Designing a minibinder against a DOMON-like protein from Tepidiphilus

This site posed a mixed chemical problem. Arginines, whose charged tips favor water or carboxylates, lay among aromatic rings that favor nonpolar cover, and a binder had to accommodate both. The target was a DOMON-like domain-containing protein from Tepidiphilus, and the binder was a helical protein of 73 residues. Every judgment of binding here came from assessing the interface in a predicted structure, so neither structures nor outcomes were measured.

Target sequence: MRVALHPHPESAALGEFALEVQLERQDGAFVLGYTLRGEVERLRIPDASAVLPPQRLWAHTCFELFLAREGSGGYREFNFSPSGQWAFYAFSAYREATPAPRPPAPRLRWQRAPDCLSLQVRLSPESLPPGQSALRLGLAAVLEGHGRKFSWWALAHPPGRPDFHASEGFALRWEG

Starting binder: LTDEQIERAFELLEEFGRRVRRTGDPKEAVRLLERAMERHGIDFLAALKEIARNYPPQPDGLAEKALRAWEAA

The two are predicted to dock like this:
């Protein structure tokens, strides 16, 4: 399956970009491939030597995944930084953080060229929210430009300001 | 605000969040946040508005929660 992400209308003008995500299931694991095409040299992109505050990966260029079970009020969020760092959050309701066991580390492979930034992610089955109902996925990205300018990308955006946690953004459904 | 001031403001905002969880008193927590920002030469309202307006929202919405608590105080 392949889907396109779209910039929010309030995004800063950082250049012409296209962002797509490929998704598949392999032996119970989730495999995602994010591909950002455009003049990525215009962006501030952490390199592998960067040591970012792990609780603020989202304040820099990063790719994001949201996972919820249908019928559940809760959801999980993953942030993946080009630095190789990742973060995990669990929520019991909209932006209400809750304790949860940390999942196994995802396997990340970043690739960077002047016109492309891509990430392949492999998530173990334990990273998915518990339960047997269908999954709802949100896919998003933060692109950081110079001067504290940001472009917000998602499957869908709610009316008003950017909000990756809004239910409208969980626009992709997967059985089981 | 400089990059260092923004980074400091994020750190102070995270402390605000921890204090609210520990005490359940967002009005006191936001007053302490305001004082801490002043001690670091950071304009409290400018920093919170820049974070809330120009950055992606924090996962737990701390900047918005701090602004709400400040307006109520």
């Amino acid at each position: 399956m392949r889907v396109a992400l779209h910039p929010h209308p309030e995004s800063a003008a950082l250049g012409e970009f296209a962002l797509e995500v490929q998704l598949e299931r392999q032996d119970g694991a989730f495999v995602l491939g994010y591909t950002l095409r455009g003049e990525v040299e215009r962006l501030r992109i952490p390199d592998a030597s960067a040591v970012l505050p792990p609780q603020r990966l989202w304040a820099h260029t990063c790719f994001e995944l949201f996972l919820a079970r249908e019928g559940s009020g809760g959801y999980r969020e993953f942030n993946f930084s080009p630095s190789g760092q990742w973060a995990f959050y669990a929520f019991s309701a909209y932006r209400e953080a809750t304790p949860a066991p940390r999942p196994p580390a995802p396997r990340l492979r970043w690739q960077r060229a002047p016109d492309c930034l891509s990430l392949q992610v492999r998530l173990s089955p334990e990273s998915l929210p518990p339960g047997q109902s269908a999954l709802r996925l949100g896919l998003a990205a933060v692109l950081e430009g110079h001067g504290r300018k940001f472009s917000w990308w998602a499957l869908a955006h709610p009316p008003g300001r950017p909000d990756f946690h809004a239910s409208e953004g969980f626009a992709l459904r997967w059985e089981g | 605000l400089t990059d260092e001031q923004i980074e400091r403001a994020f750190e102070l905002l995270e402390e605000f969040g921890r204090r609210v969880r520990r005490t359940g008193d967002p009005k006191e927590a936001v007053r302490l946040l305001e004082r801490a920002m002043e001690r670091h030469g950071i304009d409290f309202l400018a920093a919170l508005k820049e974070i809330a307006r120009n950055y992606p929202p924090q996962p737990d919405g701390l900047a918005e929660k701090a602004l709400r608590a400040w307006e109520a105080a």

The binder's first helix faced target Gln55, Arg56, Trp58 and Arg148, and its third helix reached target Arg148 and Arg161. The following loop, from Tyr55 to Pro59, ran across the target's aromatic residues and past its Arg95. Each mutant was compared with the baseline, the best design up to that point.

1. Pro56Phe with Pro59Thr ranked about level with the starting design, which remained the baseline. Binder position 56 left target Val142, Phe150 and Trp152 for Arg95, Arg161 and Asp163. Thr59 kept target Trp58 and a backbone hydrogen bond to Arg95 but lost Tyr89 and Phe91. Binder Pro57 picked up target Trp152 and Pro162, so gains and losses in the loop may have cancelled.

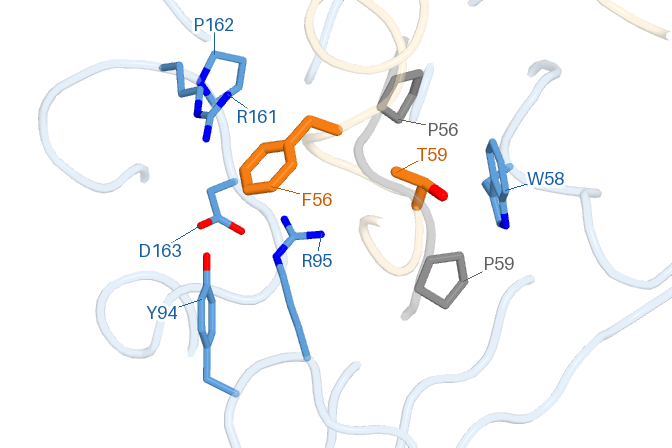
Pro56Phe and Pro59Thr near target Trp58, Arg95 and Arg161, with old side chains gray, new ones orange and target residues blue. Throughout, dashed lines are the polar contacts of just the one model drawn; the text counts only contacts that most of the models share.

2. Pro59Leu strengthened predicted binding and became the baseline. The proline had touched target Trp58, Tyr89 and Phe91 and hydrogen-bonded to Arg95, whereas leucine kept only Trp58. Elsewhere, binder Asp3 gained a salt bridge to target Arg44, Asn54 met Phe150, and Tyr55 met Trp58, while a few other contacts lapsed. The local contacts did not explain the improvement.

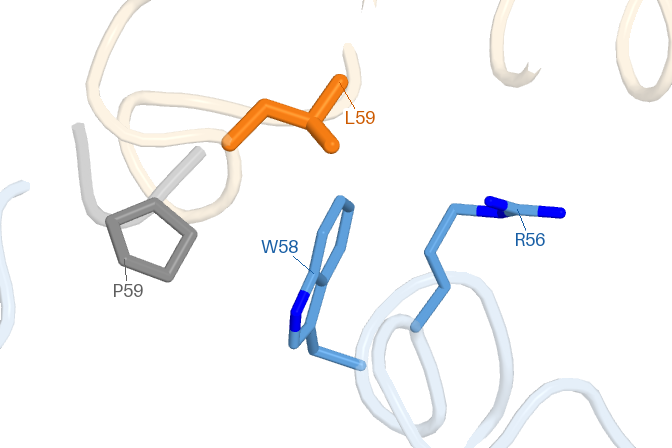
Pro59Leu beside target Arg56 and Trp58.

3. Leu59Trp with Glu71Arg ranked better, and both changes were carried forward. The broad indole traded target Trp58 for Tyr89, Phe91 and Ala97, and the backbone bond to Arg95 returned. Binder Pro57 also gained target Trp152 and Phe164. Fuller aromatic cover was a plausible cause, although position 71, on the fourth helix and without steady target contact, could have contributed indirectly.

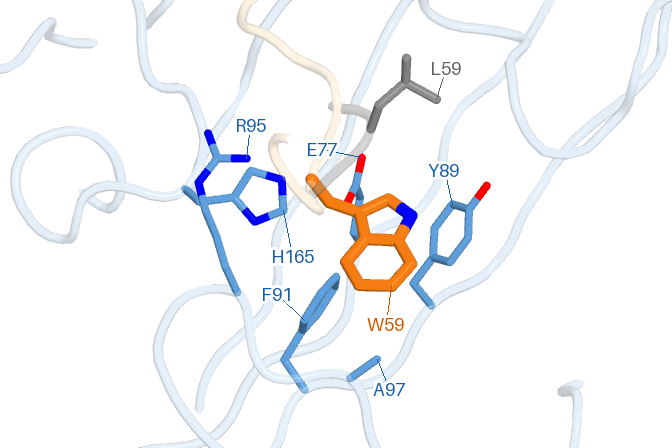
Leu59Trp among target Tyr89, Phe91, Arg95 and Ala97.

4. With Thr2Gln and Phe10Gln, predicted binding was far weaker. Binder Thr2 had only grazed target Arg148, while Phe10, on the first helix, had rested against Arg56 and Trp58. The mutant could not be placed reliably on the target. Replacing a nonpolar ring with an amide was the likelier cause, but the changes were not separated.

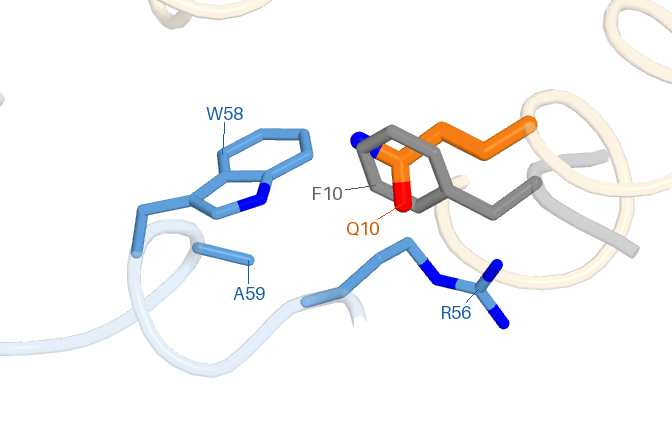
Phe10Gln near target Arg56, Trp58 and Ala59.

5. Glu14Asp ranked far worse. This first-helix residue kept its salt bridge to target Arg56 but lost its hydrogen bond and packing with Gln55. The binder loop also slipped, with Pro57 leaving target Phe164 and Trp59 leaving Tyr89. Since aspartate has the same charge and one less methylene, reach appeared to matter here.

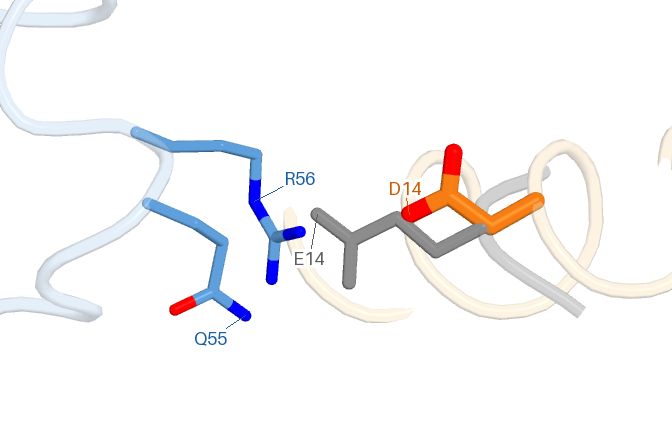
Glu14Asp beside target Gln55 and Arg56.

6. Asp3Tyr and Glu7Phe together weakened predicted binding sharply. On the first helix, Asp3 had paired with target Arg44 and Arg148, and Glu7 with Arg56. No dependable placement emerged for the mutant. Aromatic rings can stack on arginine, but they apparently could not replace this pair of carboxylates.

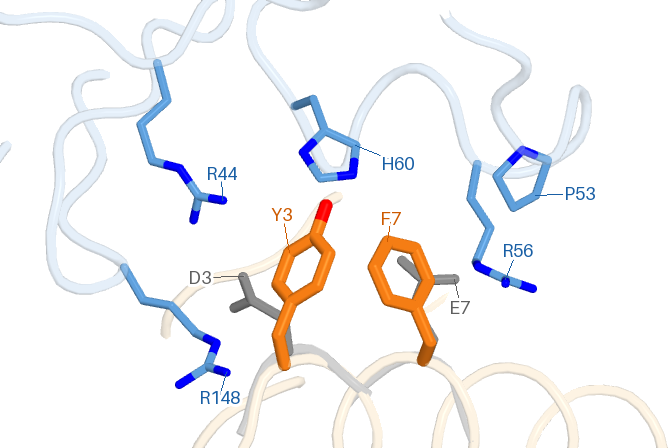
Asp3Tyr and Glu7Phe with target Arg44, Arg56 and Arg148.

7. Phe10Met with Glu11Asn left the ranking essentially unchanged, and neither was kept. Methionine preserved the packing on target Arg56 and Trp58, and Asn11 hydrogen-bonded to Arg56, which the glutamate had scarcely reached. Binder Trp59 moved from target Tyr89, Phe91 and Ala97 to Trp58. Position 10 seemed able to manage with a nonpolar chain in place of a ring.

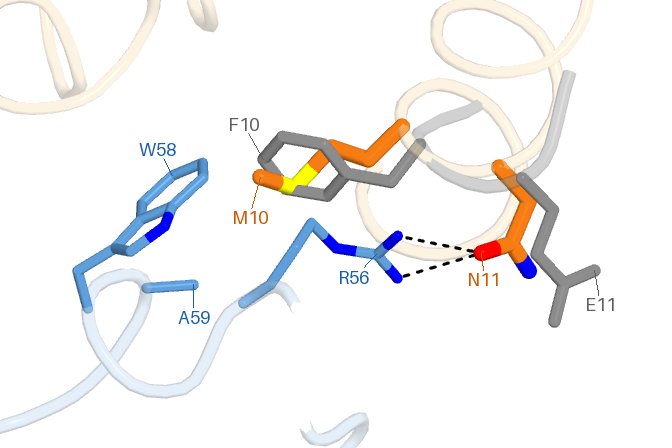
Phe10Met and Glu11Asn near target Arg56 and Trp58.

8. Thr2Glu with Phe10Gln ranked far below the baseline. Binder position 2 still only brushed target Arg148. Gln10 held on to target Arg56 but lost Trp58, and binder Trp59 lost Phe91 and Ala97. Both glutamine mutants had now fared badly, suggesting that target Trp58 needed a nonpolar neighbor, though each also altered position 2.

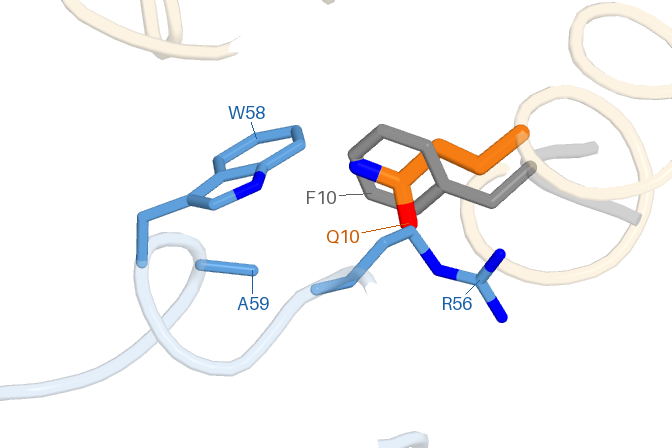
Phe10Gln alongside target Arg56, Trp58 and Ala59.

9. Trp59Asp made predicted binding much weaker. The aspartate gave up target Tyr89, Phe91 and Ala97 and hardly reached Arg95, while binder Pro57 lost Trp152 and Phe164. Leucine had done well without touching Tyr89 or Phe91, so lost packing was probably only part of the cost. A carboxylate likely also suited this aromatic patch poorly, especially with target Glu77 nearby.

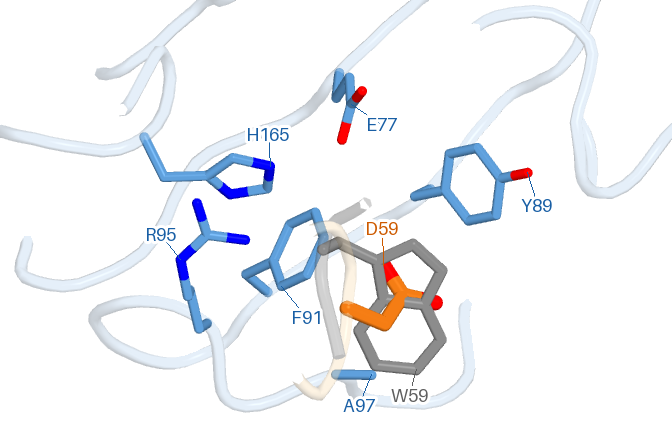
Trp59Asp among target Glu77, Tyr89, Phe91 and Arg95.

10. The combination of Asn54Trp, Pro57Phe and Gln58Leu ranked worse. Trp54, ending the third helix, spread from target Phe150 onto Ala12, Arg148, Lys149 and Trp152. In the loop, Phe57 traded target Val142 for Pro162, and Leu58 lost the backbone bond to Arg95. Binder Phe10 also left target Trp58, and Glu14 left Gln55. The added bulk may have displaced the first helix, offsetting the new packing.

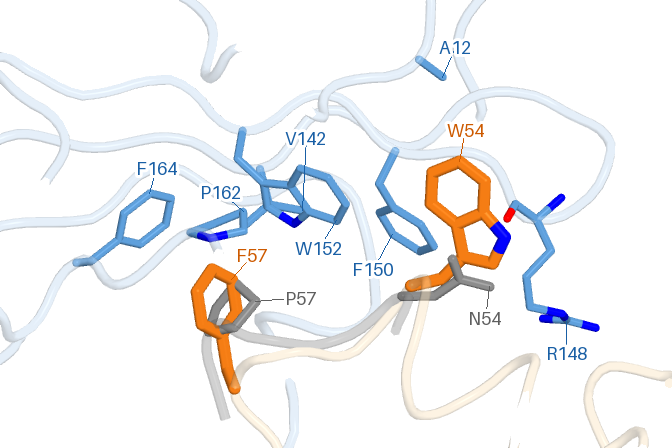
Pro57Phe and Asn54Trp against target Arg148, Phe150, Trp152 and Phe164.

11. Predicted binding was far weaker for Glu50Ala with Ala52Ile, both on the third helix. Ala50 lost the salt bridge to target Arg148, while position 52 stayed at the fringe of Arg161. Binder Arg53 lost its backbone bond to target Arg161, and Pro57 left Trp152 and Phe164. The missing charge was a likely cause, though isoleucine's bulk could not be excluded.

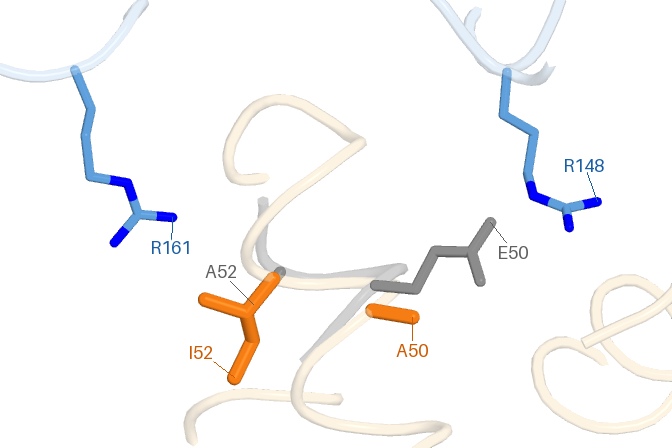
Ala52Ile and Glu50Ala near target Arg148 and Arg161.

12. Trp59Pro, Asp60Glu and Arg68Glu ranked far better and formed the new baseline. Proline touched target Trp58, Tyr89 and Phe91 and kept the Arg95 backbone bond. Glu60 reached target Ala97, where aspartate had only skimmed Arg95. Glu68 made no steady contact, but Lys65, on the same fourth helix, gained a hydrogen bond to the backbone of target Arg95. A more negative binder may have suited this arginine-rich site. Since the starting design also had Pro59, its return alone was unlikely to explain the gain.

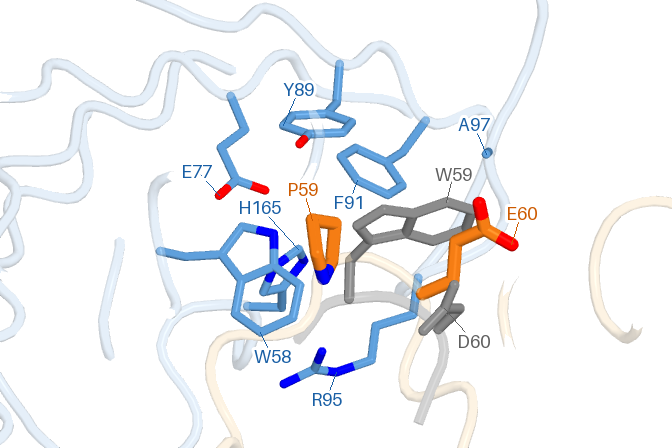
Trp59Pro and Asp60Glu with target Trp58, Tyr89, Phe91, Arg95 and Ala97.

13. Leu1Met made no appreciable difference to predicted binding and was not adopted. The binder's first residue hydrogen-bonded to target Arg148 through its backbone both before and after, which probably made the side chain unimportant.

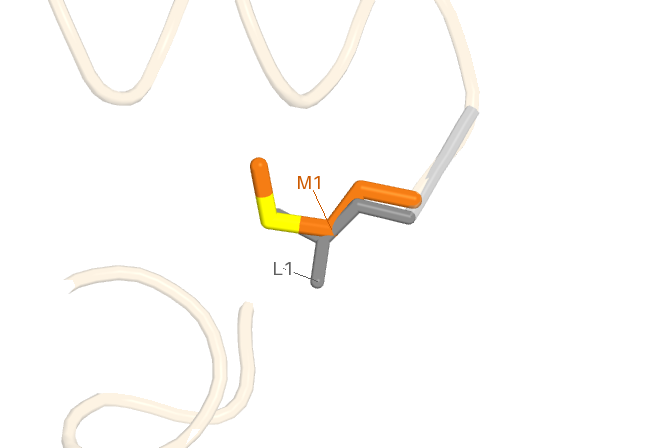
Leu1Met, with no target residue close enough to draw.

14. Phe10Ile with Ala52Val ranked about the same, so the baseline stood. Ile10 kept target Trp58 but lost Arg56, and Val52 retained the backbone bond to Arg161. Binder Glu7 lost its salt bridge to target Arg56, and Glu14 its hydrogen bond to Gln55. Those losses were tolerated here, perhaps because Trp58 still had nonpolar cover.

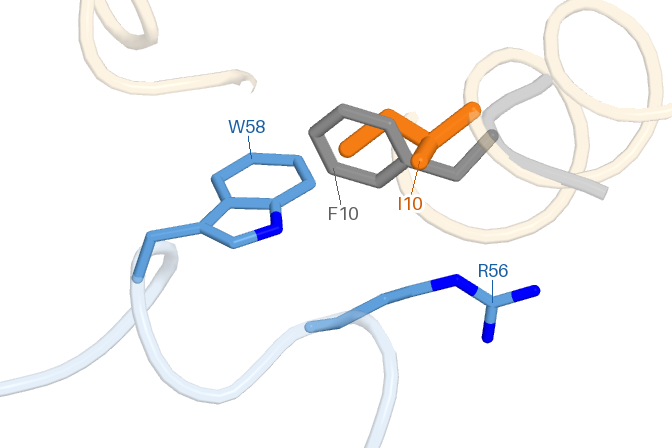
Phe10Ile beside target Arg56 and Trp58.

15. Glu14Tyr, Pro59Val and Glu60Ile together ranked far worse. The mutant replaced the binder's partners for target Gln55 and Arg56, for the patch around Tyr89, and for Ala97. Its position on the target was too uncertain to read contacts from. Losing Glu14 was a reasonable suspect given the aspartate result, but no change was isolated.

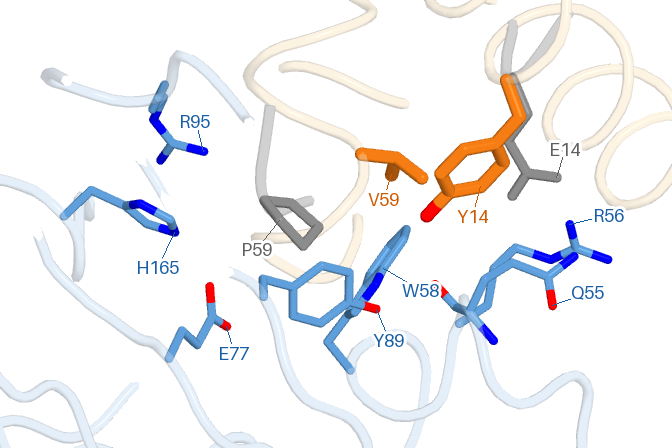
Pro59Val and Glu14Tyr with target Gln55, Arg56, Trp58 and Tyr89.

The best design was mutant 12, which ranked far better than the start and had a confidently predicted interface. It differed from the start only by Asp60Glu, Arg68Glu and Glu71Arg. The last two made no steady target contact, so contacts explained the overall gain only in part.

Final binder: LTDEQIERAFELLEEFGRRVRRTGDPKEAVRLLERAMERHGIDFLAALKEIARNYPPQPEGLAEKALEAWRAA

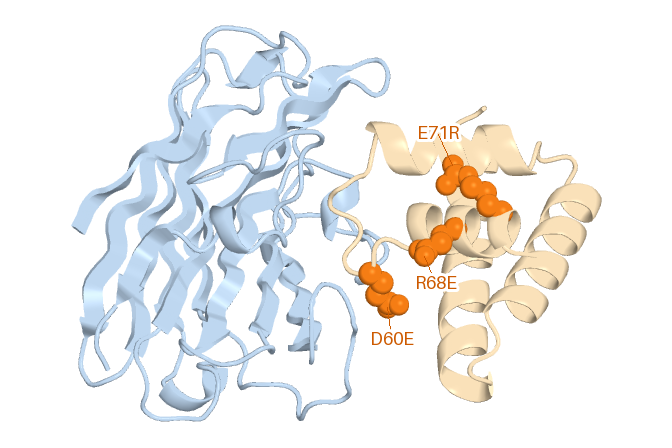
The final complex, with the target pale blue, the binder pale orange and side chains that differ from the start as orange spheres.

The predictions favored carboxylates facing the target's arginines: binder Asp3 and Glu50 at Arg148, and Glu7 and Glu14 at Arg56, with position 14 needing glutamate's length. At binder position 10 they favored a nonpolar side chain against target Trp58, whether phenylalanine, methionine or isoleucine.

In the binder loop, the favored design laid Tyr55, Pro56 and Pro57 across target Trp58, Phe150, Trp152 and Phe164, and offered backbone hydrogen bonds to Arg95. Position 59 did well with proline, leucine or tryptophan, depending on the surrounding sequence. Glu60 and Lys65 extended the interface to target Glu96 and Ala97. The predictions argued against aspartate at binder position 14 or 59 and, on the evidence of combined changes, against glutamine at 10, removal of the arginine-facing acids, and added bulk at 54 and 57.